The target was a DUF1810 domain-containing protein from Weissella. Its site combined the start of the chain with nearby helices, mixing charged side chains with aliphatic and aromatic ones.

Target sequence: MDEALANDIKRFILAQDEANSFQTAVDELTAGKKDSHWMWWVFPQLRALGTSERAVYYGLADVDEARAYLANDTLQERLLKVTNIVLGLTTTDIEAVFGDVDARKLQAAWTLFEAVATDKTPFATGLDRYFDGERHSATLAEI

The binder was a nanobody, numbered here sequentially along its chain, and it began as: DVQLVESGGGLVQPGGSLRLSCAASESIDDDNVFAWYRQGPGEQRELVAVIPGSSIKNYADSVKGRFTISRDNAKNMVYLLMSNLRPEDTAVYYCNRYNGGPWGQGTQVTVSS

In silico complex, binder last:
């Protein structure tokens, strides 16, 4: 158990619950502008893509962990909630909402979850709307 | 590589407290993930606490409620406050960056009556 802290899916819930971080993400995205540092645990990407220690710790190890993320009722509900908030924005300028770096993390997360989700529609719609249908190539190369 | 030096270990009675310190040779910030590990006699090194950001902390079940990890980025320090110590907490304690560089010498904690 203890050596597996970095592979425990509950690390995402812990991060999202700490200091109302998930609600902060909801509020900021609803206002159309990300201002706080919550990207790593709200829109996670594959661990192999991470270059910072935080990106590695909150990186999903592989497609099996991405499936486990979606199989967790709380994480699935939260991911769909923030995805639907982003889909409801009036702007199509996703870099203005997330900044350049985090826009690429969003693309990576949606590409990953599209690949593993039973209902791919919200992720595919986001990729079409904000990224001209382009999937994140580094993510595809790792799956 | 960042050098990390552990200190603060010692001999303590069951129920006692110790604070371990980890001094970094370079500036640290909230992008750095620090962790405390321990290795008991004949055991593999295990992760006991991680601080992936200033306010976010996670603990192994065996130490939850008794240990507190913290950091002071301005002083390049990471800490482990250990309370209500038990004989099974006896180990060499190591600080490292999560998935980081070479291990230091560690600091011995011995809990014995």
């Amino acid at each position: 158990m203890d050596e597996a802290l970095a592979n425990d899916i509950k690390r995402f819930i812990l991060a999202q619950d700490e200091a109302n971080s998930f609600q902060t993400a909801v509020d900021e995205l609803t206002a159309g502008k990300k201002d706080s540092h919550w990207m790593w645990w709200v829109f996670p990407q594959l661990r192999a893509l991470g270059t910072s220690e935080r990106a590695v710790y909150y990186g999903l190890a592989d497609v099996d962990e991405a499936r486990a993320y979606l199989a967790n009722d709380t994480l699935q509900e939260r991911l769909l909630k923030v995805t639907n908030i982003v889909l409801g924005l009036t702007t199509t300028d996703i870099e203005a909402v997330f900044g350049d770096v985090d826009a690429r993390k969003l693309q990576a997360a949606w590409t990953l979850f599209e690949a593993v989700a039973t209902d791919k529609t919200p992720f595919a719609t986001g990729l079409d709307r904000y990224f001209d249908g382009e999937r994140h190539s580094a993510t595809l190369a790792e799956i | 590589d960042v050098q990390l030096v552990e200190s603060g270990g010692g001999l303590v009675q069951p129920g006692g407290s110790l604070r371990l310190s980890c001094a970094a040779s370079e500036s640290i910030d909230d992008d750095n993930v620090f962790a405390w590990y321990r290795q008991g006699p004949g055991e593999q090194r295990e992760l006991v606490a991680v601080i992936p950001g200033s306010s976010i902390k996670n603990y192994a079940d065996s130490v939850k409620g008794r240990f507190t990890i913290s950091r002071d980025n301005a002083k390049n320090m990471v800490y482990l406050l250990m309370s209500n110590l038990r004989p099974e907490d006896t180990a060499v304690y190591y600080c490292n960056r999560y998935n980081g560089g070479p291990w230091g010498q560690g600091t011995q904690v011995t809990v014995s009556s």

All three of its binding loops (CDR1, CDR2 and CDR3) met the target, as did part of its framework. Every structure and binding outcome below was computed rather than measured. Each design was compared with the baseline, meaning the best design up to that point.

The I56Y variant of the binder was predicted to lose affinity. In CDR2, I56 had rested against the target's A15, E18 and W41, but with tyrosine there the binder could not be placed reliably. The larger, rigid ring may have fitted poorly where a branched aliphatic side chain sat comfortably. The starting design remained the baseline.

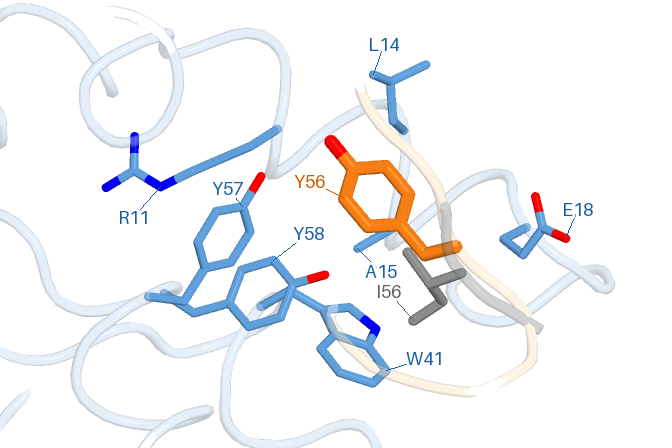
The I56Y swap, with the old side chain in gray, the new in orange, and target residues including A15, E18 and W41 in blue. Only one of the repeated predictions is pictured each time, with dashes for its possible hydrogen bonds; the text goes by what most predictions agree on, which may be fewer bonds.

For Y59R with N99I, the prediction was that binding went sharply down. Y59 in CDR2 had only grazed the target's L5, while N99 in CDR3 had leaned on the target's V56. No dependable arrangement of the complex emerged, so the contacts could not show which swap was responsible. Both were dropped.

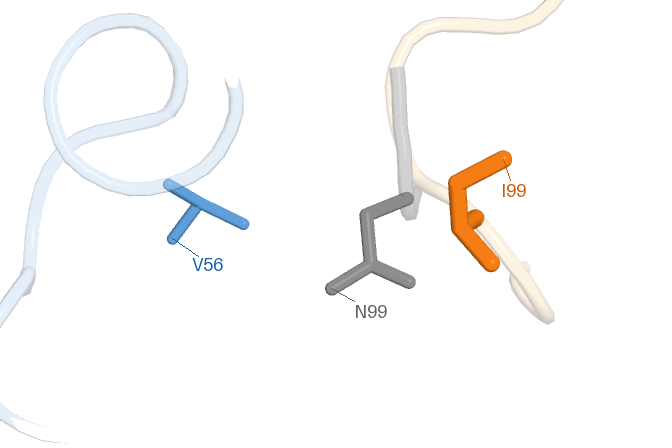
N99I beside the target's V56, with the variant overlaid on the earlier design's pose.

All told, the N99R variant was expected to bind the target about as well as the baseline. Arginine gave up asparagine's contact with the target's V56 and brought a positive charge near the target's R47. Both changes looked unfavorable, yet they cost little, suggesting that this CDR3 position bore little of the load. N99 stayed.

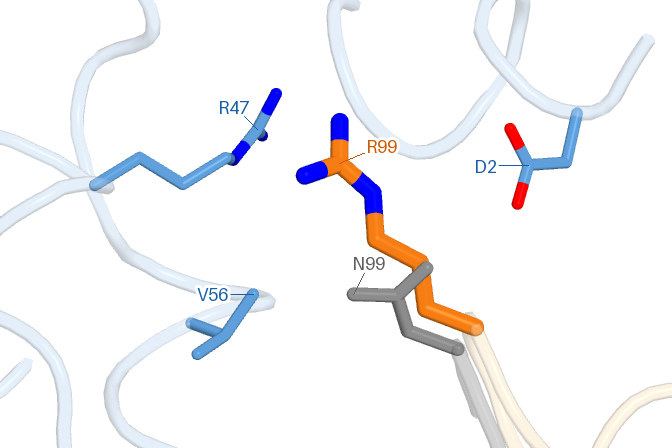
N99R with the target's D2, R47 and V56.

The design combining S55D and N58D, both in CDR2, gained predicted affinity. D58 kept asparagine's contact with the target's L14 and also reached its L5. D55 lay against the target's E18 as serine had, but now paired like charges. The added packing may have outweighed that repulsion, although neither swap was tried alone. Both entered the baseline.

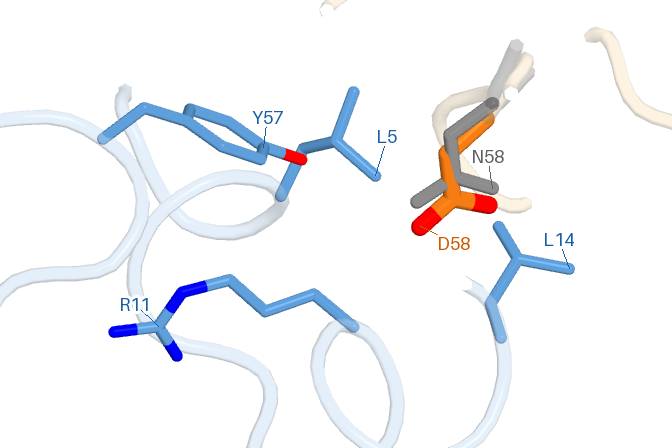
N58D among the target's L5, R11, L14 and Y57.

The computed call for P52I was that binding went up. This CDR2 proline had touched the target's Y57 and Y58 and made a backbone hydrogen bond to its R54. Isoleucine lost the bond but nestled against R54 as well as both tyrosines. An arginine's stem is largely hydrocarbon, so better nonpolar packing plausibly repaid the loss. The swap was carried forward.

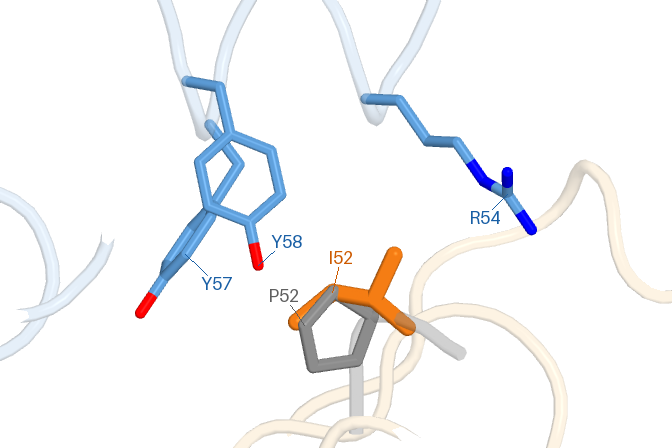
P52I against the target's R54, Y57 and Y58.

Taken together, G53Y and I56Y were predicted to make binding far weaker. In CDR2, G53 had just brushed the target's R54, and I56 had sat against its A15, E18 and W41. The variant had no trustworthy placement. Tyrosine at 56 had already fared poorly, and replacing a flexible glycine may have added strain, but that effect was not isolated. Neither swap was kept.

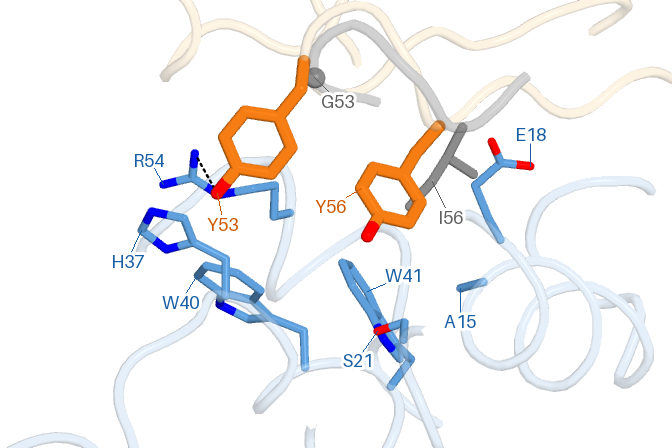
G53Y and I56Y with target residues including A15, E18, W41 and R54.

The Y98V variant suffered a large loss of predicted affinity. From CDR3, Y98 had hydrogen-bonded to the target's E3 and covered its A6, V56 and Y57, whereas valine reached only the target's E53 and Y57. Elsewhere, binder N32 gained a hydrogen bond to target E53, but framework Y37 and R45 left target M1, and R45 lost its backbone pairing with target D2. The long aromatic side chain probably helped hold the target's N-terminus in place. Y98 was retained.

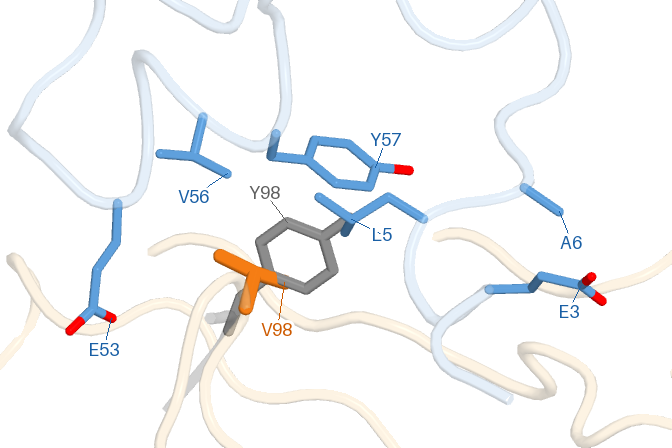
Y98V amid the target's E3, A6, E53, V56 and Y57.

For I52T with D55E, modelled binding was steeply down. I52 had lain against the target's R54, Y57 and Y58, and D55 against its E18, but the new complex was too uncertain to read. Smaller, polar threonine may have weakened the packing, or longer glutamate may have worsened repulsion with E18. The baseline stood.

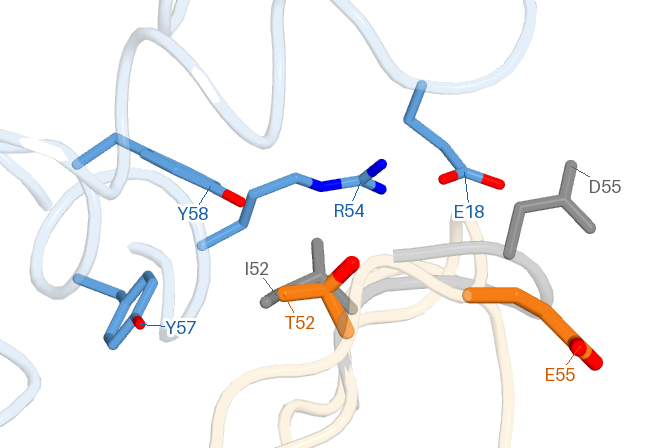
I52T and D55E near the target's E18, R54, Y57 and Y58.

Overall, the design carrying D30L and R97Q was expected to bind much more weakly. In CDR1, L30 preserved the backbone hydrogen bond to the target's R54. In CDR3, Q97 still touched the target's E53, but a neutral hydrogen bond replaced the salt bridge. The binder's R45, L47 and D58 also lost packing with the target's M1, E3 and L5, respectively. The missing charge pair was a plausible cause, though D30L could have contributed. Both swaps were discarded.

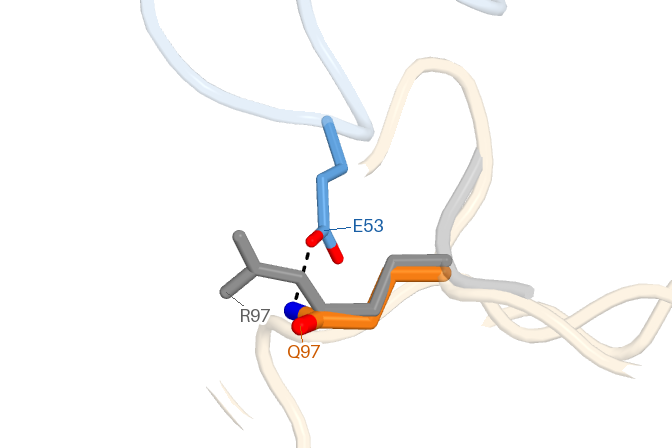
R97Q facing the target's E53.

The Y59S variant was predicted to gain affinity. Tyrosine and serine alike only skimmed the target's L5, so the contacts did not explain the gain. A small polar side chain may simply have suited this edge of CDR2. S59 joined I52, D55 and D58 in the baseline.

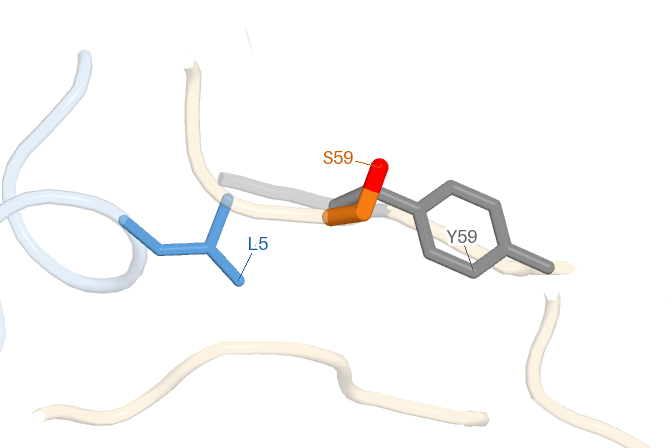
Y59S near the target's L5.

When N99R was made on this baseline, predicted binding was essentially flat. Arginine again left the target's V56 and approached its R47, but this time formed a salt bridge with its E3. Binder D55 also came close to the like charge of target E18. The attraction and the penalties may have roughly cancelled, and the swap was not adopted.

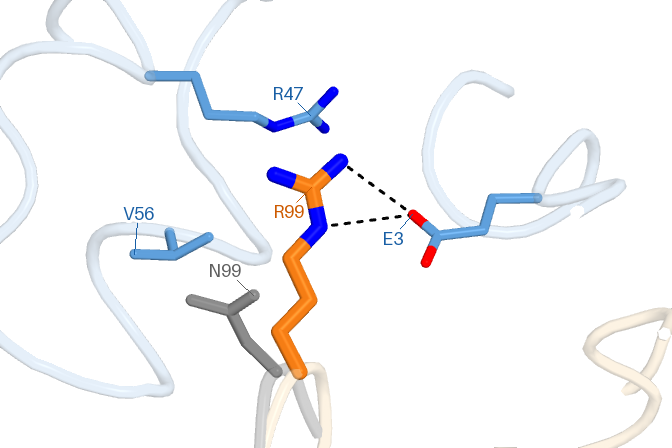
N99R with the target's E3, R47 and V56.

All told, the D30E variant bound much like the baseline in the predictions. Either acid made the same backbone hydrogen bond from CDR1 to the target's R54. With that bond and the charge preserved, a slightly longer side chain apparently mattered little. D30 remained.

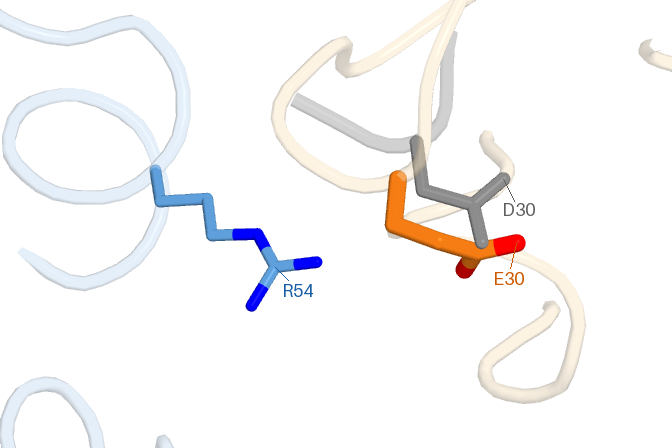
D30E beside the target's R54.

The N32T variant lost computed affinity. Both residues made only glancing contact with the target's E53, leaving no clear local explanation. Binder D55 drew near the negative charge of target E18, but that had also happened with N99R at no net cost. Threonine's branching close to the backbone may have disturbed CDR1. The swap was set aside.

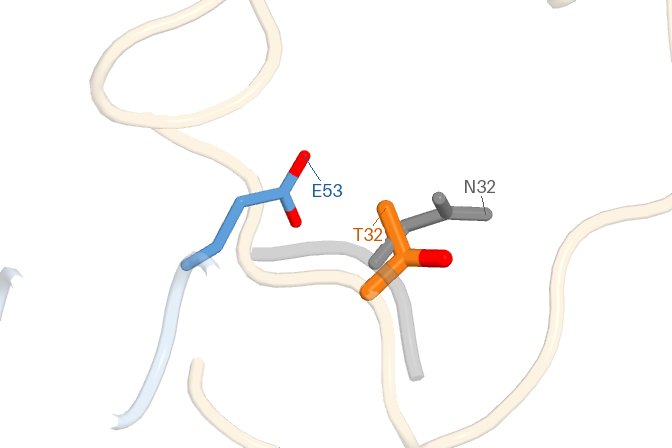
N32T next to the target's E53.

The call for D31G was a large drop in predicted binding. Neither aspartate nor glycine had much contact with the target's E53. Farther away, however, binder Y37 and R45 parted from target M1, and R45 lost its backbone hydrogen bond with target D2. Glycine may have loosened CDR1 and altered how the whole nanobody sat, one way a residue can matter while scarcely touching the target. D31 was kept.

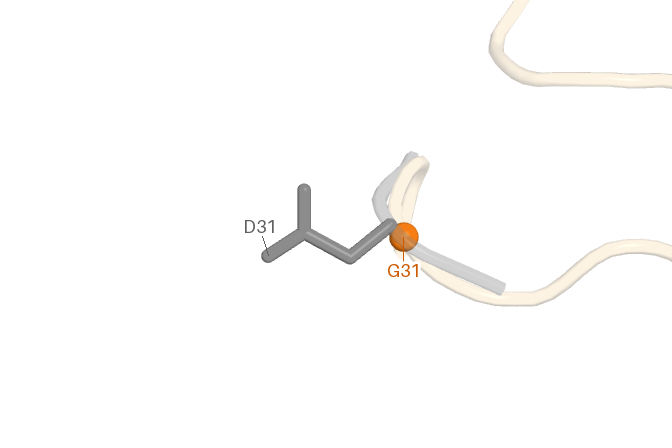
D31G, with no target residue near enough to be drawn.

On balance, the V33G variant was predicted to bind far more weakly. In CDR1, V33 had made a backbone hydrogen bond to the target's E53 and pressed against both E53 and R54. With glycine, no convincing placement was found. Removing the side chain probably cost both packing and backbone rigidity, and the baseline was unchanged.

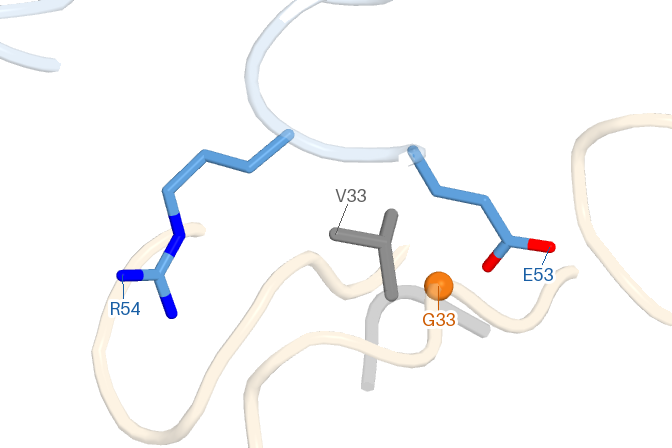
V33G alongside the target's E53 and R54.

The best design overall carried P52I, S55D, N58D and Y59S. It was predicted to bind far better than the start, with a confidently modelled interface.

Final sequence: DVQLVESGGGLVQPGGSLRLSCAASESIDDDNVFAWYRQGPGEQRELVAVIIGSDIKDSADSVKGRFTISRDNAKNMVYLLMSNLRPEDTAVYYCNRYNGGPWGQGTQVTVSS

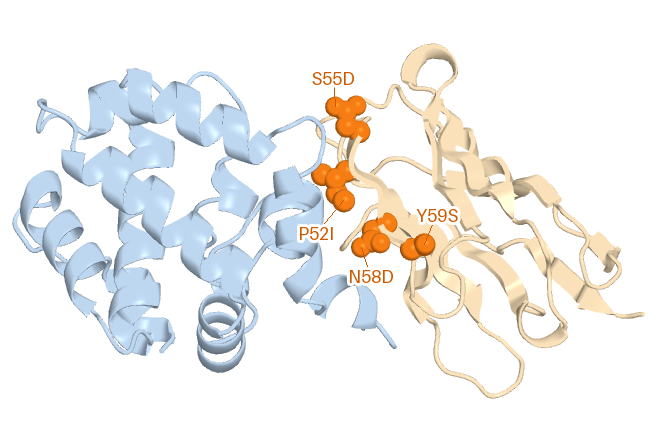
The final complex, with the target in pale blue, the binder in pale orange, and side chains that differ from the start as orange spheres.

For this target, the predictions favored branched nonpolar side chains in CDR1 and CDR2: V33 against the target's E53 and R54, I52 against its R54, Y57 and Y58, and I56 against its A15, E18 and W41. In CDR3 they favored a tyrosine at 98, spanning the target's E3 and Y57, and probably a positive charge at 97 opposite its E53. The binder's framework also held the target's N-terminus, with Y37, R45 and W103 around M1 and the backbones of R45 and L47 bonded to D2.

Aspartates at binder positions 55 and 58 were favored as a pair, as was a small serine at 59, while glutamate at 30 and arginine at 99 made little difference. The swaps to avoid, by these predictions, were a bulky tyrosine at 56, a short valine at 98, threonine at 32, and glycine at 31 or 33.